Designing a minibinder for a PRC-barrel domain-containing protein from Nitrolancea hollandica

How can one small protein satisfy a surface that is greasy, aromatic and charged all at once? The site on this target offers an exposed strand lined with valines, several prolines, scattered aromatic rings, and both acidic and basic side chains. A binder has to cover the greasy parts without stranding polar groups, and still meet the charges. Everything below, structures and outcomes alike, is computed; no assay has tested any of it.

Target, PRC-barrel domain-containing protein: MTPPELLMMARIRAGMDVCDSEGVKIGTVEKIYTAADYGVPPPRFAPVVVEPYLRVDSDGKQLFIPFGAISDVTDDCVVLTVIRDRIGEQWWDQKPSFLKG

Starting binder, 85 residues: HRPLIVRFPDPKGDYEARIMTLKELEKYLLRKYGSRDLVRFLRELVRRELPKLKEGEVLVINMGFSEKSGRHYVSYYIRPVDEAQ

Co-folded model of the target and the binder:
Amino acid sequence: MTPPELLMMARIRAGMDVCDSEGVKIGTVEKIYTAADYGVPPPRFAPVVVEPYLRVDSDGKQLFIPFGAISDVTDDCVVLTVIRDRIGEQWWDQKPSFLKG
Amino acid sequence: HRPLIVRFPDPKGDYEARIMTLKELEKYLLRKYGSRDLVRFLRELVRRELPKLKEGEVLVINMGFSEKSGRHYVSYYIRPVDEAQ
């Protein structure tokens, strides 16, 4: 059975809008990182994974947004769990050390 | 026993950050989740990544969990200590 979060992630495409929890656009998807895009071995024991990430362009700045921060993927946008005013609290301006590219 | 910063994020954007050694993290995760696989994964991760730290850096680990799938989602960063607050 495919995990529900992977089904939602499969709908995300580069170029999609990214919106905060109130529907305000904050950026655009540039890249979808998957386990294949990181420099660590895949885990041998299936209930543990390295978290997938998006790279998002937000007014010329890059945000690295973990999949756990996505509440929904609609036809219009990738919807985040937080309002735009709380994005600065998330360390999304920091690239995780395991991501390639 | 070099300390880690461990973050337990939630969907509302709140989180709890703790300063822990690897041994303390292992005990905590066994008590909370009972998962030897998670402990083994983190032990391997920490032992691989700690030697990469430069002076003044710390390993930060985010510990996510999906109730829907039962999966643990782990991410990590190497950051300057003064920025990892």
């Amino acid at each position: 059975m495919t995990p529900p979060e992977l089904l939602m992630m499969a709908r995300i495409r580069a170029g999609m809008d990214v919106c905060d929890s109130e529907g305000v656009k904050i950026g655009t998807v540039e890249k979808i990182y998957t386990a294949a895009d990181y420099g660590v071995p895949p885990p041998r024991f299936a209930p543990v994974v390295v978290e997938p990430y998006l790279r998002v362009d937000s007014d010329g700045k890059q945000l690295f947004i973990p999949f756990g921060a996505i509440s929904d993927v609609t036809d219009d946008c990738v919807v985040l769990t937080v309002i735009r005013d709380r994005i600065g609290e998330q360390w999304w301006d920091q690239k995780p050390s395991f991501l390639k590219g | 026993h070099r300390p880690l910063i461990v973050r337990f994020p939630d969907p509302k954007g709140d989180y709890e950050a703790r300063i822990m050694t690897l041994k303390e993290l292992e005990k905590y995760l066994l008590r909370k989740y009972g998962s030897r696989d998670l402990v083994r994964f983190l032990r391997e991760l920490v032992r691989r990544e700690l030697p990469k730290l430069k002076e003044g850096e710390v390993l930060v680990i985010n510990m996510g969990f999906s109730e829907k799938s039962g999966r643990h989602y782990v991410s990590y960063y190497i950051r300057p200590v003064d920025e990892a607050q």

In the starting model, the binder's strand 4 (R71 to R79) pairs with the target strand around V48, V49 and V50. Binder helix 2 lies over F45 and V48 of the target, while R7, V60 and R79 of the binder reach the target's W91. Each step below changes the parent sequence, meaning the best-ranked design so far.

Step 1 makes two swaps, G13Y and V60Y. Binder G13, on strand 2, makes a backbone hydrogen bond to the target's Q90; V60, on strand 3, packs against W91. What does a tyrosine at both places do?

Prediction: the pair ranks lower than the parent sequence, which stays unchanged. Neither tyrosine is placed with confidence. Bulk is a likely problem, especially where glycine had no side chain at all, but the two effects cannot be separated.

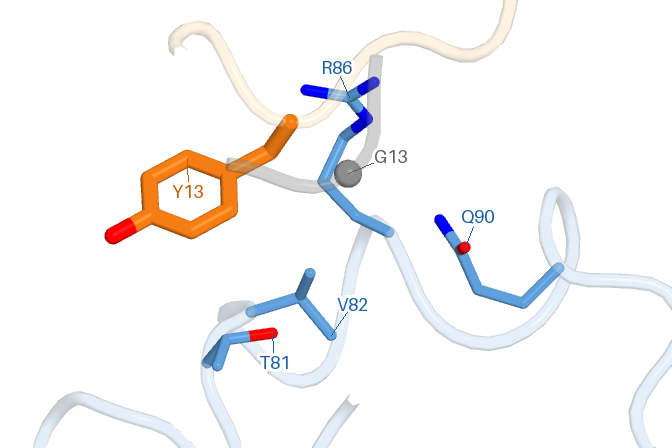
Close-up of G13Y with target residues T81, V82, R86 and Q90; old side chain gray, new one orange, target blue. The close-ups each come from a single predicted structure, whose polar contacts are dashed; the text counts only contacts that most of the models share.

Step 2 makes one swap, Y77F. Y77, on strand 4, hydrogen-bonds to the target's Y53 and packs on Q94, K95 and P96. The swap removes only a hydroxyl. Is the ring enough?

Prediction: Y77F scores above the parent sequence and replaces it. F77 keeps its packing on Q94, K95 and P96 but gives up the bond to Y53, and a few contacts made by F41, R48 and R71 disappear too. The contact list alone does not explain the gain; perhaps burying the hydroxyl costs more than its bond returns.

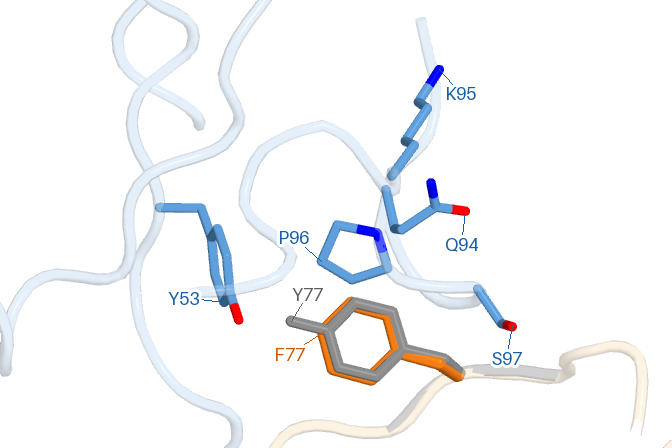
Close-up of Y77F with target residues Y53, Q94, K95, P96 and S97.

Step 3 makes one swap, A84S, in the loop near the binder's C-terminus, where A84 only grazes the target's W91. Does a small polar group matter here?

Prediction: A84S is expected to destabilize the complex, so the parent sequence stands. S84 has no lasting contact with the target. R7 gains a hydrogen bond to the backbone of Q90 and F77 reaches W91, but Y73 loses its bond and packing to E5, and F77 leaves K95. A hydroxyl without a partner may be part of the cost.

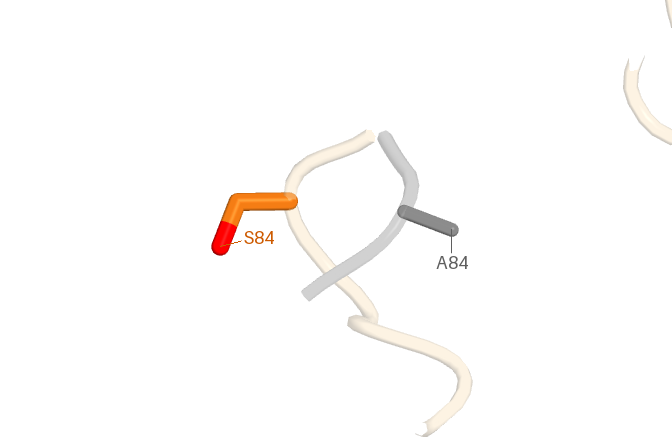
Close-up of A84S, with the old binder laid onto the new pose; no target residue is close enough to be drawn.

Step 4 makes two swaps on helix 2, L38K and R40I. L38 packs on the target's V48, and R40 packs on F45. What happens when the greasy residue becomes charged and the charged one greasy?

Prediction: the double variant ranks far below the parent sequence, which is kept. The model settles on no reliable position for K38 or I40. A lysine charge suits greasy V48 poorly, though R40I may share the blame.

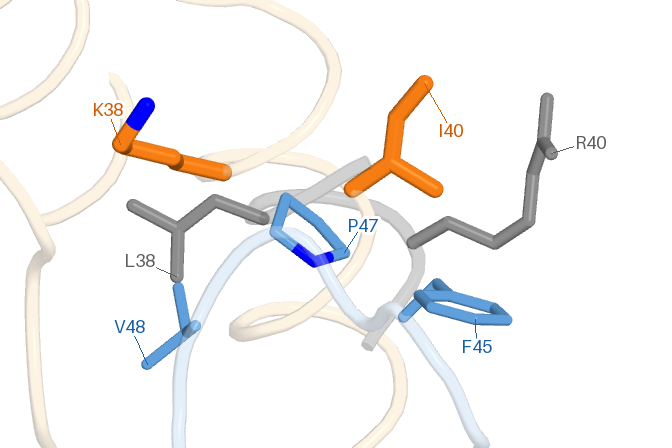
Close-up of L38K and R40I with target residues F45, P47 and V48.

Step 5 makes two swaps, S69G and F77Y. S69, in the loop before strand 4, hydrogen-bonds to the target's E5; F77 packs on Q94, K95 and P96. One swap deletes a side chain and the other restores the starting tyrosine. How do they fare together?

Prediction: they are expected to destabilize the complex strongly, and the parent sequence is retained. Neither new residue has a dependable placement. Glycine has no hydroxyl to offer E5, but this test cannot divide the loss between the two positions.

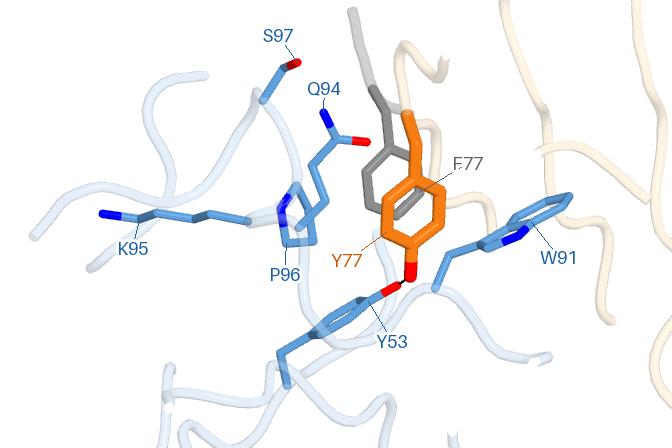
Close-up of F77Y with target residues Y53, W91, Q94, K95, P96 and S97.

Step 6 makes two swaps on strand 4, Y73W and I78V. Y73 hydrogen-bonds to the target's E5 and packs on E5, V49, E51 and P52; I78 makes a backbone hydrogen bond to S97. Can a larger ring take over from tyrosine?

Prediction: the pair scores far below the parent sequence, which does not change. W73 and V78 both lack a trustworthy pose. Tryptophan is bulkier and has no hydroxyl, which may fit this spot badly, but I78V is not ruled out as a contributor.

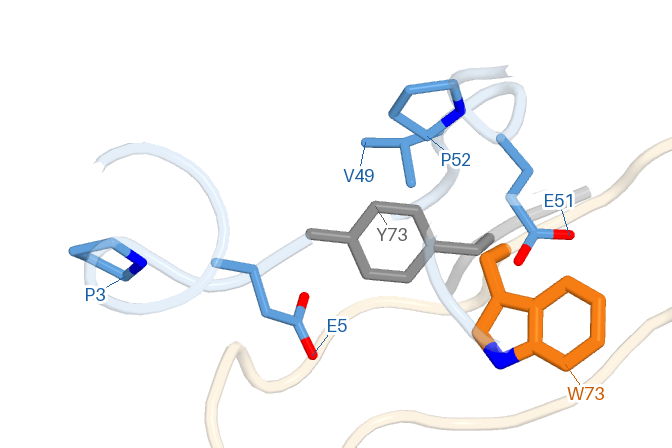
Close-up of Y73W with target residues P3, E5, V49, E51 and P52.

Step 7 makes two swaps, R2L and H72K. R2, in the N-terminal loop, has no steady contact with the target. H72, on strand 4, shares backbone hydrogen bonds with P47 and V49 and packs on V48. Does lysine serve as well as histidine?

Prediction: a large drop in rank, so the parent sequence goes forward as it was. Neither L2 nor K72 can be located with confidence. Lysine's charge is a plausible mismatch for V48, although R2L came along with it.

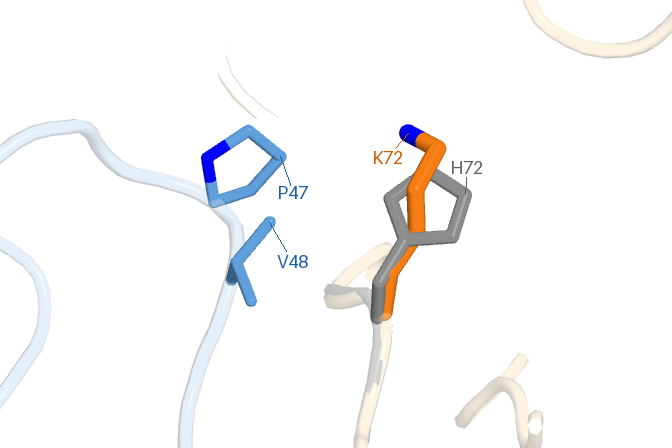
Close-up of H72K with target residues P47 and V48.

Step 8 makes one swap, E44I, on helix 2. In the parent sequence E44 forms a salt bridge with the target's R44 and packs on F45. How much is that salt bridge worth?

Prediction: E44I ranks level with the parent sequence, which is kept. I44 touches nothing steadily, and D37 and R40 of the binder lose their packing on F45, while R48 and Y76 now pack on V40. The new contacts may roughly offset those lost.

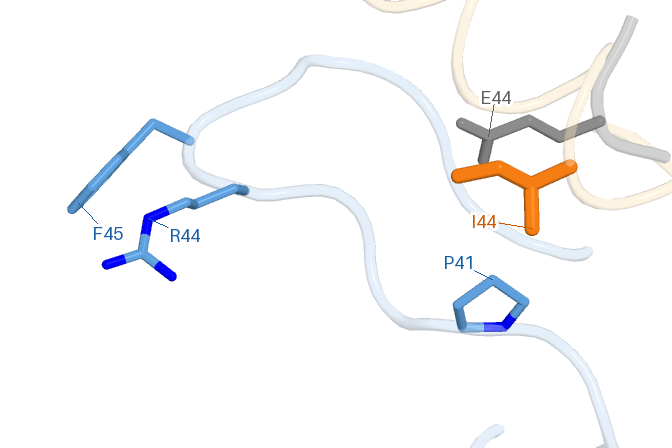
Close-up of E44I with target residues P41, R44 and F45.

Step 9 makes two swaps, F41E and H72K. F41, on helix 2, packs on the target's P43, F45 and V48; H72 has the strand pairing and V48 contact described in step 7. What does an acid do in place of the phenylalanine?

Prediction: the complex is strongly destabilized in the model, and the parent sequence holds. Both new side chains end up without a believable position. Glutamate brings charge to a greasy patch, a probable penalty, but H72K confounds the result.

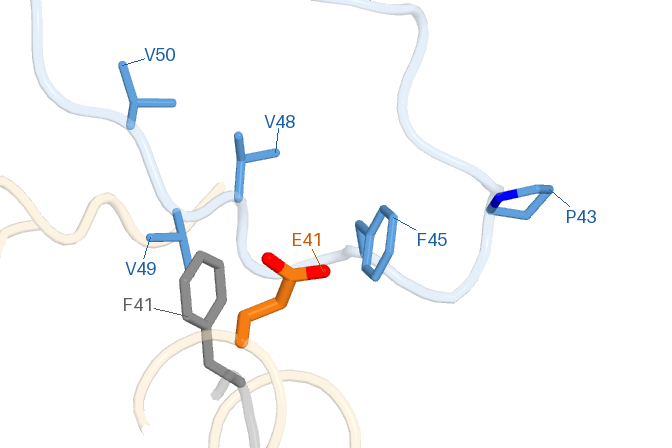
Close-up of F41E with target residues P43, F45, V48, V49 and V50.

Step 10 makes two swaps, L38K and S69Q. L38 packs on the target's V48, and S69 hydrogen-bonds to E5. Glutamine can still hydrogen-bond; is that enough?

Prediction: the variant ranks far lower, leaving the parent sequence in place. No sure pose emerges for K38 or Q69. Glutamine is longer than serine and may not fit where serine did, yet L38K could account for much of the loss.

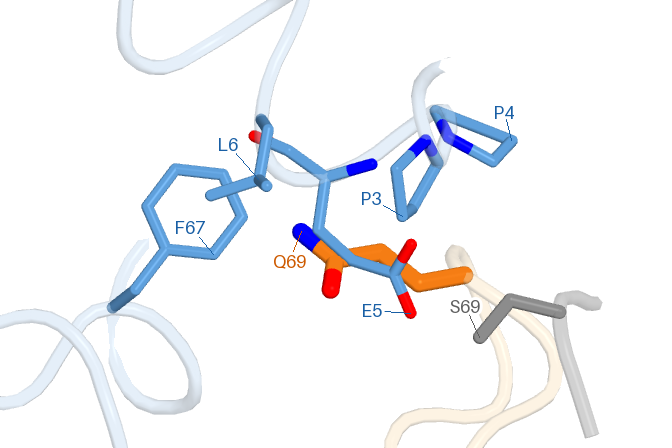
Close-up of S69Q, with the variant laid onto the earlier design's pose, and target residues P3, P4, E5, L6 and F67.

Step 11 makes one swap, Y76E, on strand 4. Y76 shares backbone hydrogen bonds with the target's S97 and packs on S97 and F98. Does the side chain matter when the backbone could still pair?

Prediction: Y76E scores below the parent sequence, which remains. E76 is not placed with confidence. Trading an aromatic ring for a negative charge beside F98 is the likely cost.

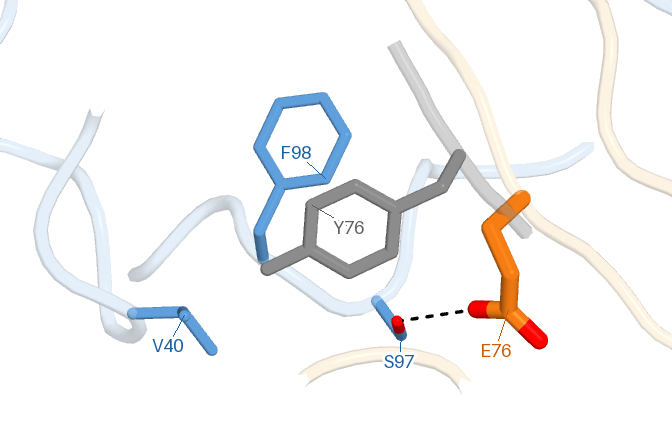
Close-up of Y76E with target residues V40, S97 and F98.

Step 12 makes one swap, R7E, on strand 1, where R7 packs on the target's W91. What if its charge is reversed?

Prediction: R7E ranks far below the parent sequence, so R7 stays. The model offers no firm position for E7. Arginine's long, positively charged side chain suits an aromatic surface; glutamate is shorter and negative, which probably explains the drop.

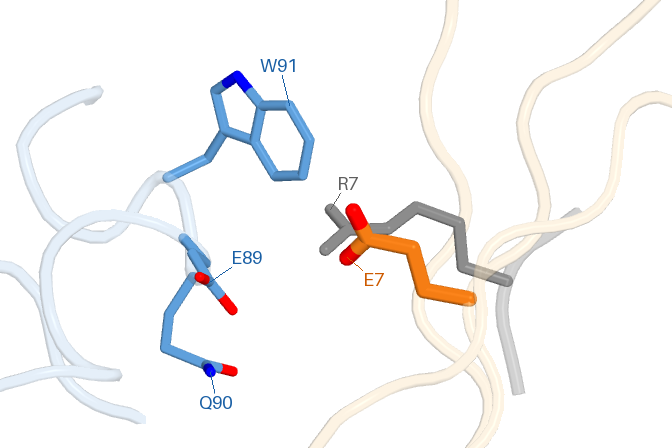
Close-up of R7E with target residues E89, Q90 and W91.

Step 13 makes two swaps, L29A and V74I. L29, on helix 1, has no steady contact with the target; V74, on strand 4, shares backbone hydrogen bonds with V49 and E51. Can such quiet changes shift the ranking?

Prediction: the pair is expected to stabilize the complex by a large margin and becomes the new parent sequence. I74 keeps the same backbone bonds, A29 still touches nothing, F41 now packs on V49, and R71 hydrogen-bonds to the backbone of A46. These small gains hardly explain so large a change, and the two swaps cannot be told apart.

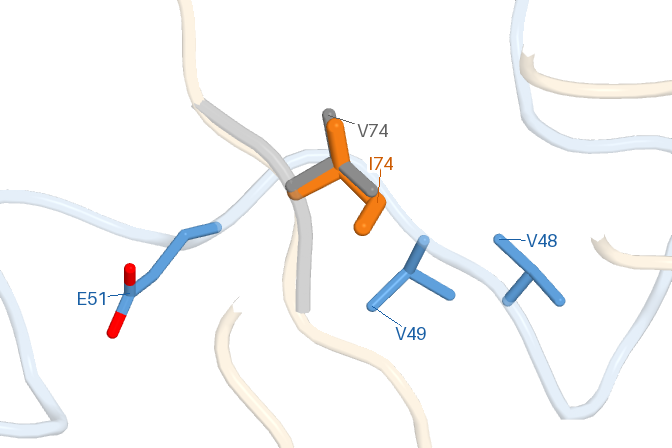
Close-up of V74I with target residues V48, V49 and E51.

Step 14 makes two swaps, F41I and V60I. F41 packs on the target's V48 and V49, and V60 packs on W91. Both replacements are greasy; does shape matter?

Prediction: the double variant scores far below the parent sequence, which is unaltered. I41 and I60 are both left without a clear pose. Isoleucine lacks phenylalanine's flat ring, which may leave the valines less well covered, though V60I is an equal suspect.

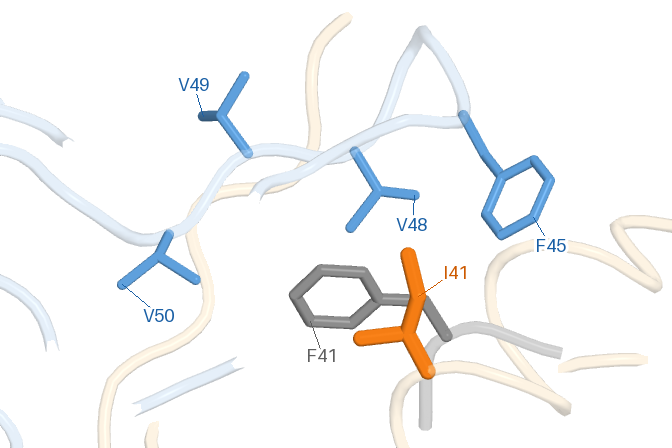
Close-up of F41I with target residues F45, V48, V49 and V50.

Step 15 makes two swaps, L38H and Y76G. L38 packs on the target's V48; Y76 pairs through its backbone with S97 and packs on F98. What follows when one contact turns more polar and the other loses its side chain?

Prediction: the complex is heavily destabilized, and the parent sequence carries on. Neither H38 nor G76 is positioned reliably. Glycine has no ring to lay on F98, a likely loss, but the share due to L38H is unknown.

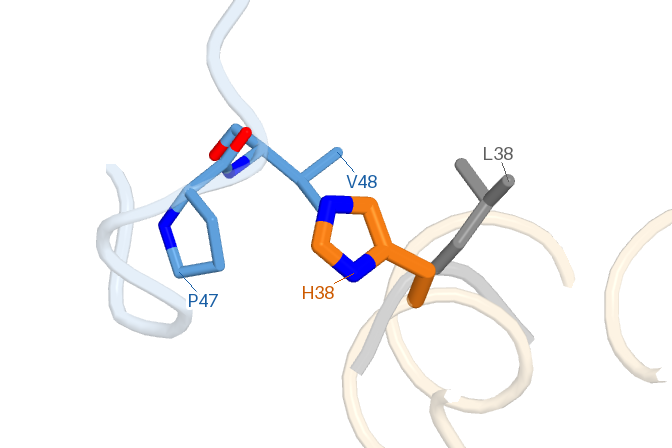
Close-up of L38H, with the variant laid onto the earlier design's pose, and target residues P47 and V48.

Step 16 makes one swap, G13A, on strand 2, where G13 makes its backbone hydrogen bond to the target's Q90. Is a single methyl group tolerated?

Prediction: G13A ranks far lower, and G13 is kept. A13 only brushes R86 and no longer bonds to Q90; F41 loses V49, and S69 loses both P3 and E5. Even a methyl may be too much bulk here.

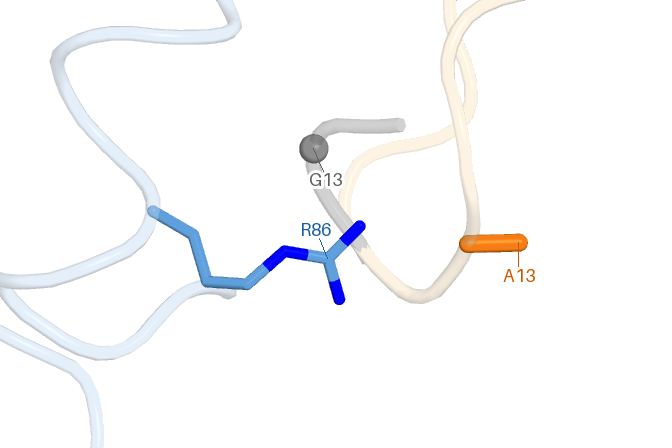
Close-up of G13A, with the old binder laid onto the new pose, and target residue R86.

Step 17 makes one swap, S69P. In the parent sequence S69, in its loop, packs on the target's P3 and hydrogen-bonds to E5. Can a rigid, greasy residue stand in?

Prediction: S69P is expected to destabilize the complex, so serine stays. P69 holds no steady contact, and R71 also leaves P3. Proline has no hydroxyl for E5, a simple and probable reason.

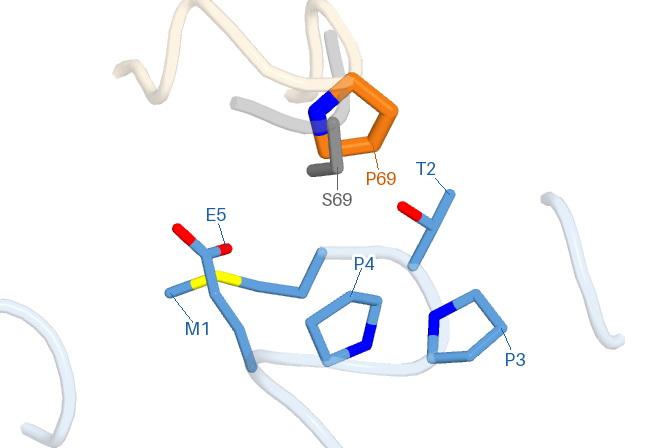
Close-up of S69P with target residues M1, T2, P3, P4 and E5.

Step 18 makes two swaps, D37E and G64T. D37, on helix 2, packs on the target's F45; G64, on strand 3, has no steady contact. What do a longer acid and a larger strand residue bring?

Prediction: the pair ranks above the parent sequence and takes its place. E37 packs on P47 instead of F45, T64 lightly touches E51, and G13 adds a backbone bond to R86, while V60 leaves W91. Glutamate's extra length may help it reach P47, but credit cannot be assigned to either swap.

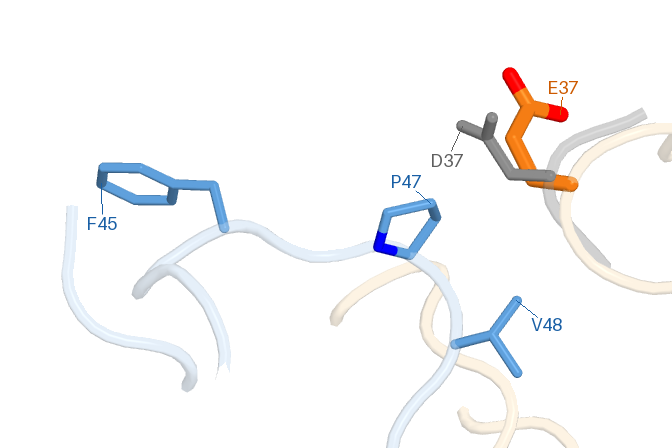
Close-up of D37E with target residues F45, P47 and V48.

The overall best design therefore carries Y77F, L29A, V74I, D37E and G64T, and is predicted to rank far above the starting binder.

Final binder: HRPLIVRFPDPKGDYEARIMTLKELEKYALRKYGSRELVRFLRELVRRELPKLKEGEVLVINMTFSEKSGRHYISYFIRPVDEAQ

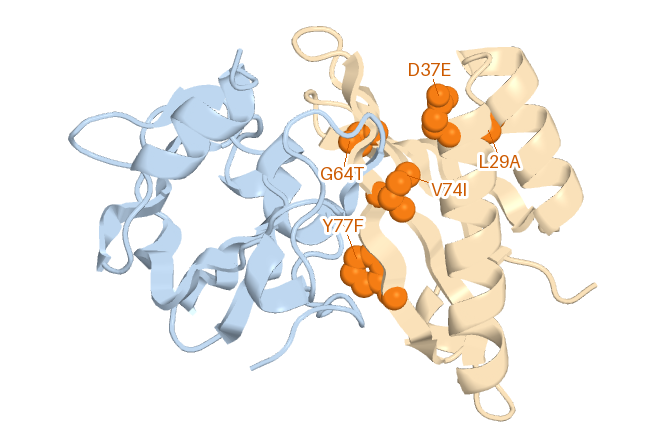
The whole final complex, target pale blue and binder pale orange, with the side chains that differ from the start as orange spheres.

What does this target want from a binder? The predictions favor a strand 4 that pairs with the target's P47 to E51 stretch and with S97. Along it, position 77 favors phenylalanine over tyrosine against Q94, K95 and P96, and position 76 favors an aromatic ring by F98 over a negative charge. Y73 and H72 look worth keeping, but their replacements, tryptophan and lysine, were only tried alongside other swaps. Isoleucine at 74 came with L29A, so its own value is open.

On helix 2, the model favors greasy side chains facing the valines: leucine at 38 and phenylalanine at 41. Every alternative there fared much worse, though always in company. Glutamate at 37 is favored only as a partner of G64T, and position 44 seems tolerant, even of losing a salt bridge.

At the edges, the clearest preferences come from single swaps: arginine at 7 against W91, glycine at 13 beside Q90 and R86, serine at 69 for E5, and alanine rather than serine at 84. D14, in its salt bridge with R86, was never varied. The predictions advise against charge facing V48 or F98, a negative charge at W91, and any added side chain at position 13.